Designing a minibinder for an archaeal ADP-ribose pyrophosphatase

The starting design is a helical minibinder of 79 residues that rests its first two helices against an archaeal ADP-ribose pyrophosphatase. All structures and binding effects here are computed, and none is measured.

Target sequence: MSITRSSHRDGAKAFIQRGSEVLVTRERRSDGSIYYSLPGGGIEPGESTHDAVKRELSEELGCAGTVGNCLGSCSYTHQSIDATTEYELFAVRLHGEPAPDEREGIVGVEWHRPAAVPELMLDPLAEAVRQTTSPAAPK

Starting design: SELSMEEQFLMLMFFLFQLMKRLKPLLSKEQLKRVYKRAKELAKRLLEEGVPPSTIYEILSFLVDYVEEVAKEEKKAAQ

Backbone model:
Amino acid sequence: MSITRSSHRDGAKAFIQRGSEVLVTRERRSDGSIYYSLPGGGIEPGESTHDAVKRELSEELGCAGTVGNCLGSCSYTHQSIDATTEYELFAVRLHGEPAPDEREGIVGVEWHRPAAVPELMLDPLAEAVRQTTSPAAPK
Amino acid sequence: SELSMEEQFLMLMFFLFQLMKRLKPLLSKEQLKRVYKRAKELAKRLLEEGVPPSTIYEILSFLVDYVEEVAKEEKKAAQ
Repeated sequence: MSITRSSHRDGAKAFIQRGSEVLVTRERRSDGSIYYSLPGGGIEPGESTHDAVKRELSEELGCAGTVGNCLGSCSYTHQSIDATTEYELFAVRLHGEPAPDEREGIVGVEWHRPAAVPELMLDPLAEAVRQTTSPAAPK
Repeated sequence: SELSMEEQFLMLMFFLFQLMKRLKPLLSKEQLKRVYKRAKELAKRLLEEGVPPSTIYEILSFLVDYVEEVAKEEKKAAQ
């Protein structure tokens, strides 16, 4: 069984700021390897983009949040399965303290300046985070 | 090489997303959300129990085919 060539979906990620820092997720694959990402994931059928972000915050961090404007976008290709997620990044104000859910693969959260995100952050997301904070944030 | 369980689940979700496009003109947004949620839960459980991904693809395809047929029959009966 195979998915047809070049499968695509839409996704959304939360850009959560505290002062000059952005929240990144520390995630563990089943083989034990670590990578970094932003909270979020694929938009599901019947869901609005904002609802998808809210669902992901609840699932991954146990938090509610206020979803604001789209700040940017990036394309991430899942090479091993030849599939691509087209992410939009949204400003999010988190309500409460994040409680990473290890059942979702989230083993921690870290706060980093956009220019100093962890080396193991997924490259397209790291670039999008850097570019998102280059212009001054709207008041 | 062998895909991890994470990669297998993600591949199944891309597949399911494509299948659900067939139901989009037949179902409301709320119905689509409920169908997708249940299919996702089923796929995850079967994968965790060791069912081969090829079998899960067939199950998901069968379920979507069935929902499509029922929805089309209901439209015909309403005409």

On binder helix 1, F14 sits among target strand residues, including H8, R9, H78 and A83. Binder L3, L10 and M11 gather around target I81, while binder E6 reaches target S30. Helix 2 lies along the target loop from E44 to E47. Each variant is built from the best design so far, called the reference, and compared with it. All substitutions are in the binder.

Q: What happens with L3N, E6Y and Y36R?

A: The predicted effect is strongly negative, and no reliable pose emerges. In the reference, loop residue L3 lies against target S80 and I81, E6 meets target S30, and Y36 in helix 2 covers target E44 and P45. Losing nonpolar packing may matter, but the three changes cannot be separated.

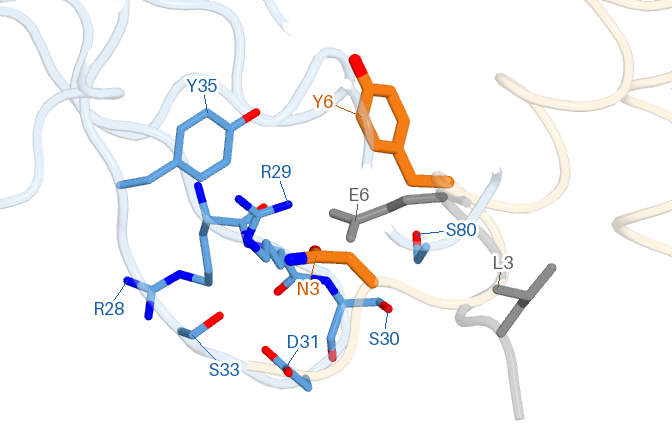
L3N and E6Y are overlaid on the earlier pose near target S30 and S80, with old side chains gray, new ones orange and target residues blue. These views use one predicted model apiece and draw its polar contacts as dashes; a bond that most other predictions lack is treated as absent in the text.

Q: What does F14W do in helix 1?

A: It is predicted to diminish binding sharply, leaving the binder's placement uncertain. F14 fits among target S7, H8, R9, H78, I81, A83 and T84, a site that may be too tight for tryptophan's larger ring system.

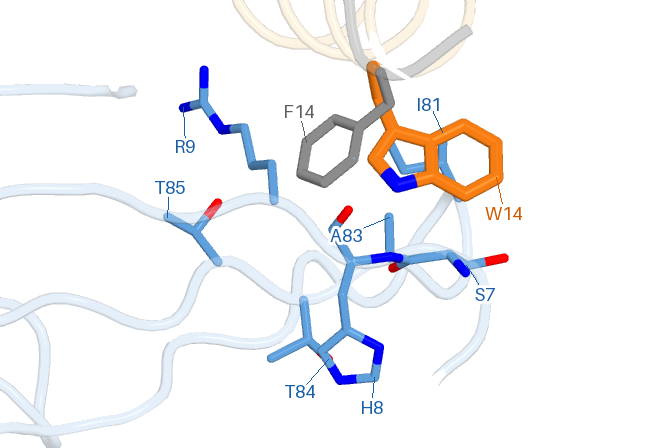
F14W is shown among target H8, R9, I81 and A83.

Q: And M11A, one turn earlier?

A: The predicted effect is positive, and this variant becomes the reference. Alanine keeps methionine's contact with target I81, and binder F17 gains one with target R9. The shorter side chain perhaps lets the helix settle more comfortably.

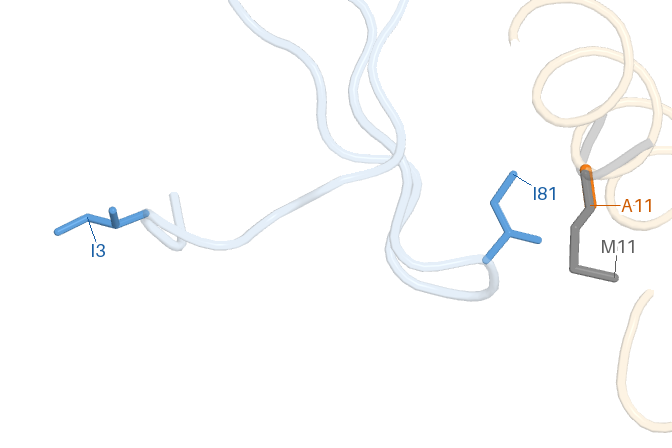
M11A is shown with target I3 and I81.

Q: How do E7S, Q18R and M20R fare in helix 1?

A: They are predicted to diminish binding greatly, with no dependable pose. Beforehand, E7 hydrogen-bonds to target S80, Q18 bonds to the backbone of target H8, and M20 rests on target P45. Serine may be too short for its partner, and the arginines may fit poorly.

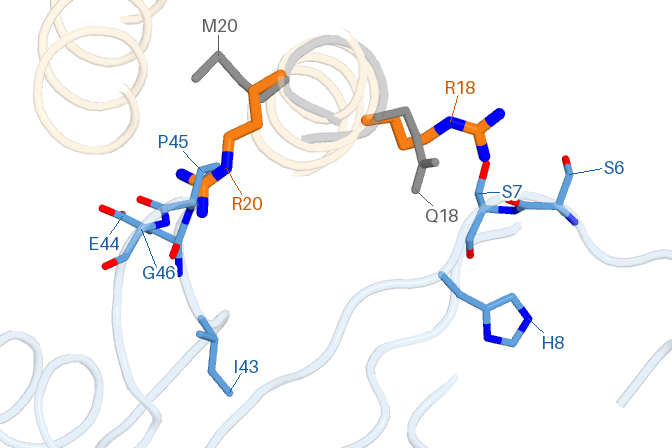
Q18R and M20R are overlaid on the earlier pose near target H8 and P45.

Q: What about E6D, Y57K and L63I?

A: This set is predicted to boost binding and is carried forward. Like E6 in the reference, D6 touches target R29 and hydrogen-bonds to the side chain and backbone of target S30. It adds a bond from its own backbone to S30, suggesting that the shorter acid draws the helix closer. Positions 57 and 63 in helix 3 make no lasting target contact before or after, but could contribute indirectly.

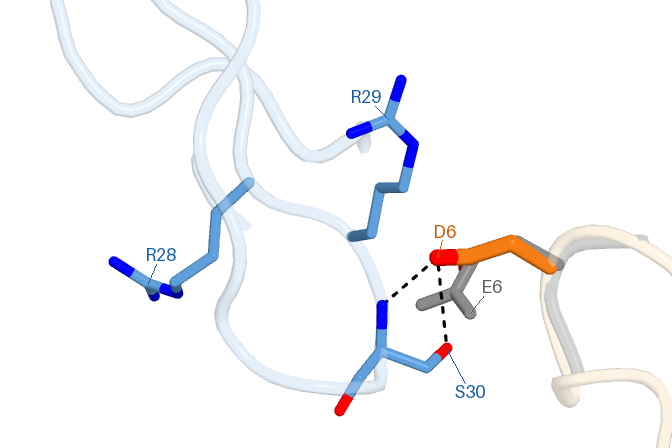
E6D is shown beside target R28, R29 and S30.

Q: What follows from K40G in helix 2?

A: The predicted effect is strongly negative, and the binder cannot be placed with confidence. K40 forms a salt bridge with target E44, although it also lies near the like charge of target R55. Glycine removes that bridge and may also loosen the helix.

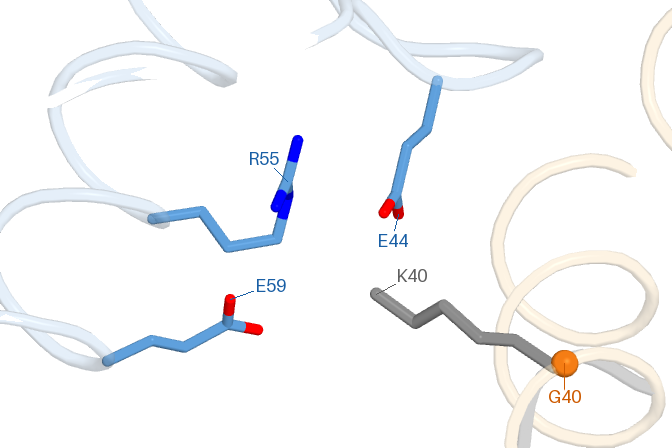
K40G is overlaid on the earlier pose near target E44, R55 and E59.

Q: What if K40G comes with L10V and K44L?

A: Predicted binding again falls steeply, without a credible pose. L10 in helix 1 normally packs against target H78 and I81, while K44 in helix 2 has no steady partner. K40G alone could account for the result, so it says little about the other two.

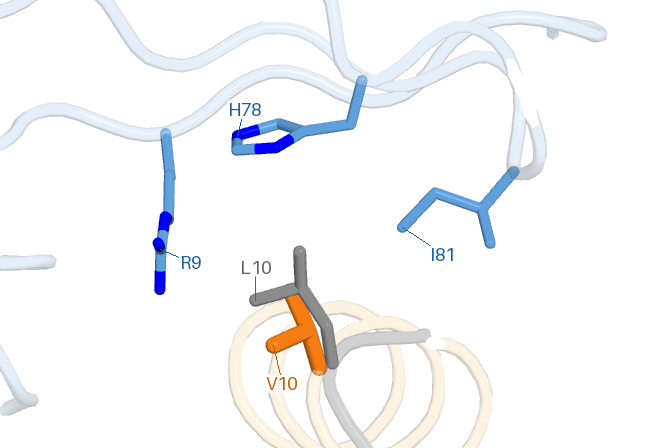
L10V is overlaid on the earlier pose near target R9, H78 and I81.

Q: How does the design respond to E7K, M20F and K40T?

A: The predicted effect is heavily negative, and no clear pose is found. E7K reverses the charge beside target S80, and M20F puts a rigid ring where methionine meets target P45. Threonine cannot form the salt bridge to target E44, one plausible cause among several.

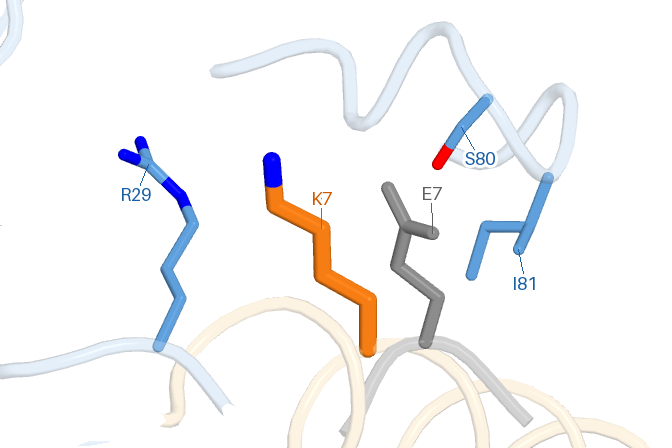
E7K is overlaid on the earlier pose near target R29, S80 and I81.

Q: What comes of M5N, L10W and K40R?

A: They are predicted to diminish binding severely, with the pose unresolved. M5 in helix 1 only grazes target S30. Arginine preserves the charge at position 40, so either its different shape matters or another change is responsible, perhaps tryptophan crowding target H78 and I81.

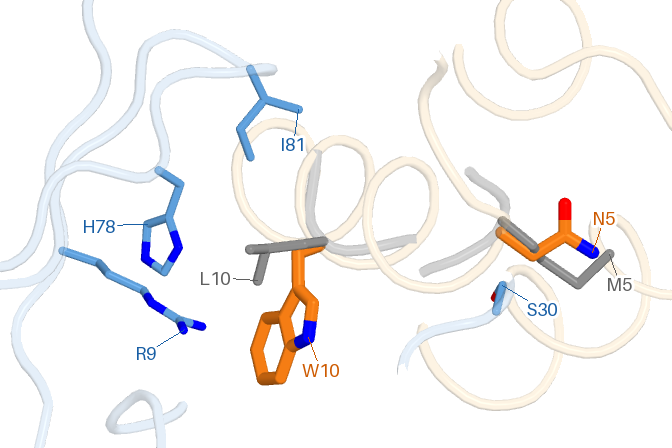
L10W and M5N are overlaid on the earlier pose near target S30, H78 and I81.

Q: Where do D6N, A11S and M20V lead?

A: The predicted effect is negative. S11 still meets target I81 and V20 still meets target P45, but N6 loses the hydrogen bonds to target S30 and the contact with target R29. Aspartate's charge may help hold this arginine-bearing stretch, though D6N is not tested alone.

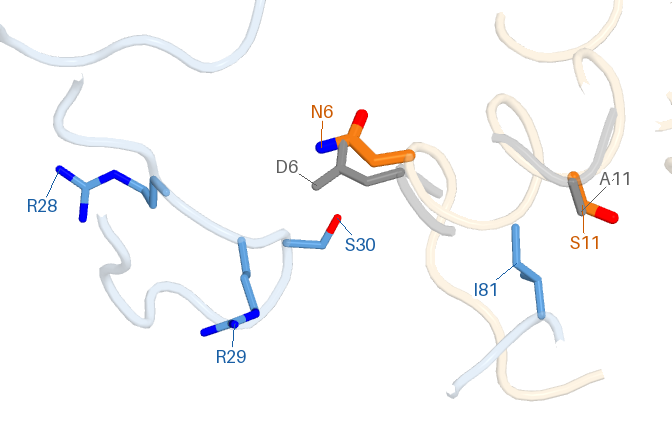
D6N and A11S are shown with target R29, S30 and I81.

Q: What about L10Q, A11S and K40Y?

A: A large loss of binding is predicted, and no trustworthy pose remains. The first two substitutions make the patch facing target H78 and I81 more polar, and tyrosine removes the charge that pairs with target E44. Either change in chemistry could be responsible.

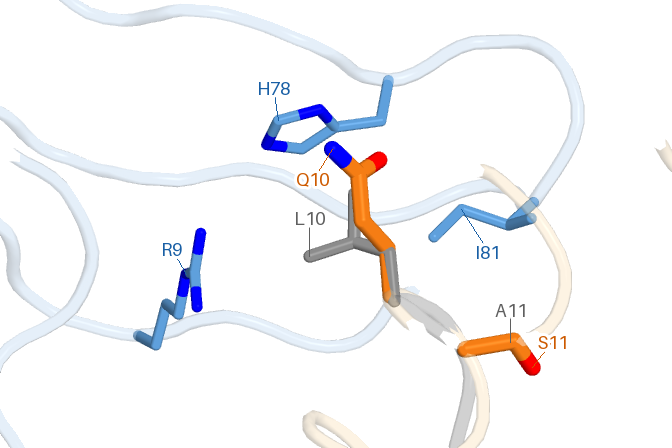
L10Q and A11S are overlaid on the earlier pose near target H78 and I81.

Q: How do L10M, F14M and K33I compare with the reference?

A: The predicted effect is about neutral, so the reference stays. M10 keeps target H78 and I81 and adds R9, while M14 keeps target S7, H8, R9 and A83 but loses H78, I81 and T84. In helix 2, I33 retains target G46 but gives up E47 and a salt bridge to target D51. Binder F17 gains contact with target E44. Gains may offset losses, with flexible methionine standing in for the original nonpolar residues.

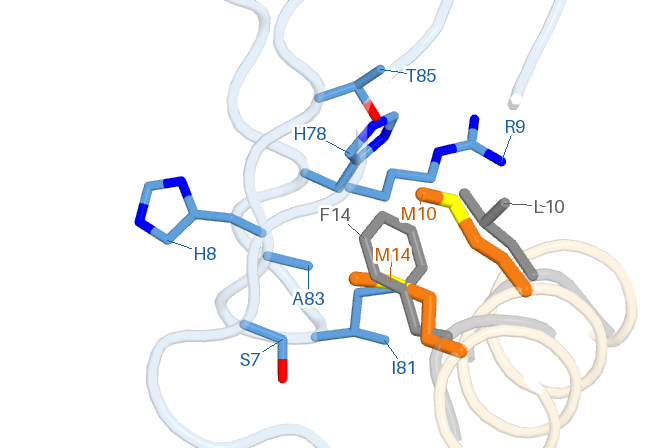
F14M and L10M are shown among target H8, R9, H78 and I81.

Q: What do M5E, A11E and F15Y do in helix 1?

A: Predicted binding is essentially unchanged, and none is kept. Position 5 still skims target S30, and position 15 has no steady contact in either design. E11 touches target I81 as alanine does, possibly through its nonpolar stem.

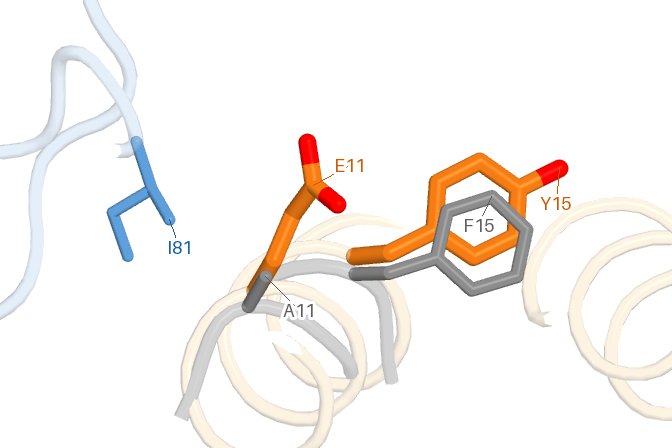
A11E and F15Y are shown with target I81.

Q: And L3F, D6N and F17M?

A: This combination is predicted to diminish binding. F3 loses leucine's packing against target S80 and I81, and N6 again lets go of the hydrogen bonds to target S30. M17 in helix 1 reaches target R9 as well as P45, apparently without making up the difference.

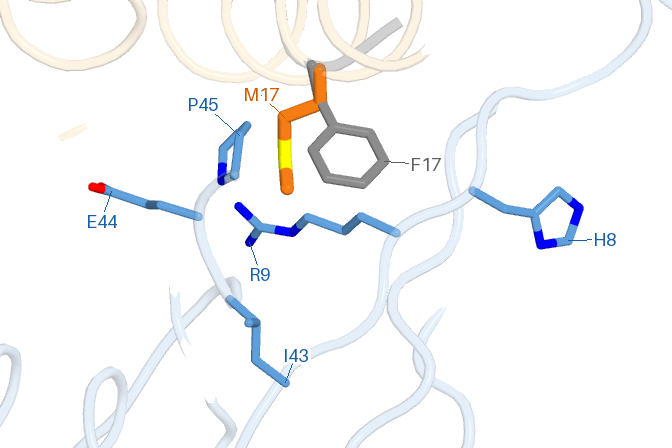
F17M is shown near target R9, I43 and P45.

Q: What happens with S4A, A11T and K44A?

A: The predicted effect is strongly negative. Loop residue 4 goes from brushing target S30 to a backbone hydrogen bond with target Y35. Binder E2 gains a salt bridge to target R9 and contacts with target G41 and G42. However, L3 leaves target S80 and I81, D6 loses its bond to the backbone of target S30, and T11 hardly reaches target I81. Position 44 still lacks a steady partner. The binder's amino terminus seems to shift, trading useful contacts for poorer ones.

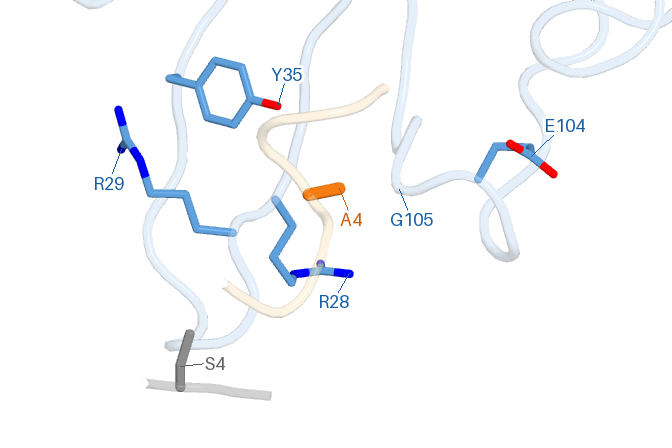
S4A is shown near target R28, R29 and Y35, with the old binder overlaid on the new pose.

Q: How do E2P, M5K and F17N fare?

A: They are predicted to boost binding, and the variant becomes the reference. Loop position 2 has no steady contact before or after, and position 5 still only grazes target S30. Where F17 rests on target P45, N17 lightly brushes target R9, I43 and P45. These contacts do not explain the gain.

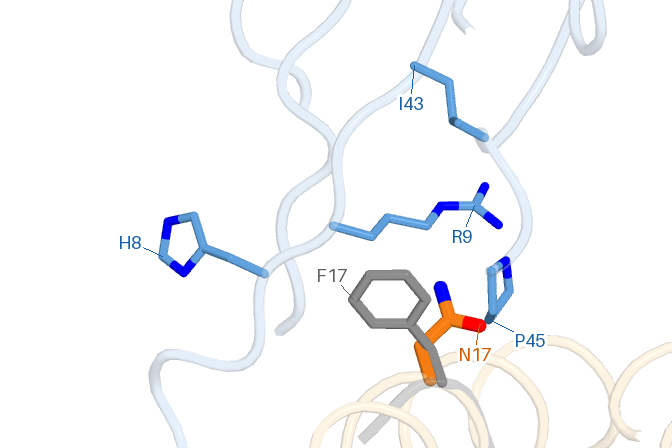
F17N is shown near target R9, I43 and P45.

Q: What results from D6N, E7D and F14Y?

A: The predicted effect is negative. Y14 adds hydrogen bonds to target R9 and T85 and to the backbone of T84 and T85, but loses target H78. N6 keeps a hydrogen bond to target S30 while losing its packing there and the bond to that residue's backbone. D7 still bonds to target S80 but no longer packs against it. The new bonds may not repay these losses or the cost of burying a hydroxyl.

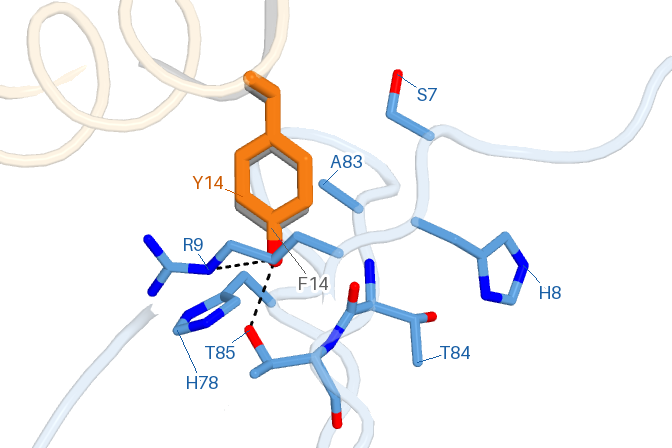
F14Y is shown among target R9, H78, T84 and T85.

The best design overall carries E2P, M5K, E6D, M11A, F17N, Y57K and L63I. It is predicted to bind far better than the start, with a confidently modelled interface.

Final design: SPLSKDEQFLALMFFLNQLMKRLKPLLSKEQLKRVYKRAKELAKRLLEEGVPPSTIKEILSFIVDYVEEVAKEEKKAAQ

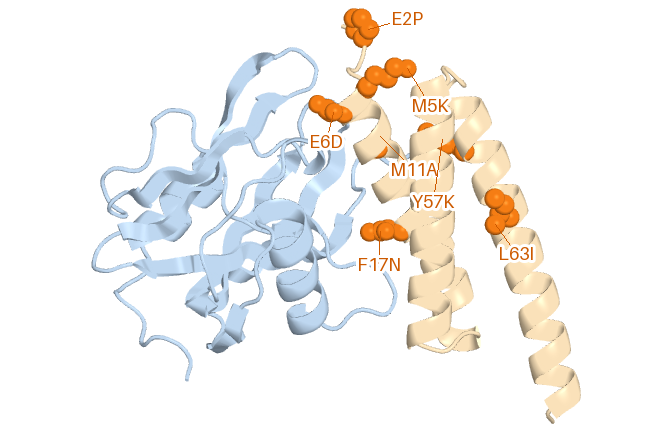
The final complex shows the target in pale blue and the binder in pale orange, with side chains that differ from the start as orange spheres.

The predictions favor a binder that lays nonpolar side chains around target I81 and the neighboring strands: leucine at positions 3 and 10, alanine at 11 and phenylalanine at 14. Methionines at 10 and 14, or glutamate at 11, are tolerated in the combinations tried. Polar anchors flank this patch, with D6 bonding to target S30 and E7 to target S80. Binder M20, L32 and Y36 cover target P45, and K40 pairs with target E44, whereas the salt bridge from K33 to target D51 appears dispensable.

The predictions most directly disfavor tryptophan at 14 and glycine at 40. Every other variant that replaces K40 or carries D6N also fares worse, as do those with valine, tryptophan or glutamine at 10, though always alongside other substitutions. On the whole, they favor preserving the nonpolar patch and its polar anchors over gaining new hydrogen bonds at their expense.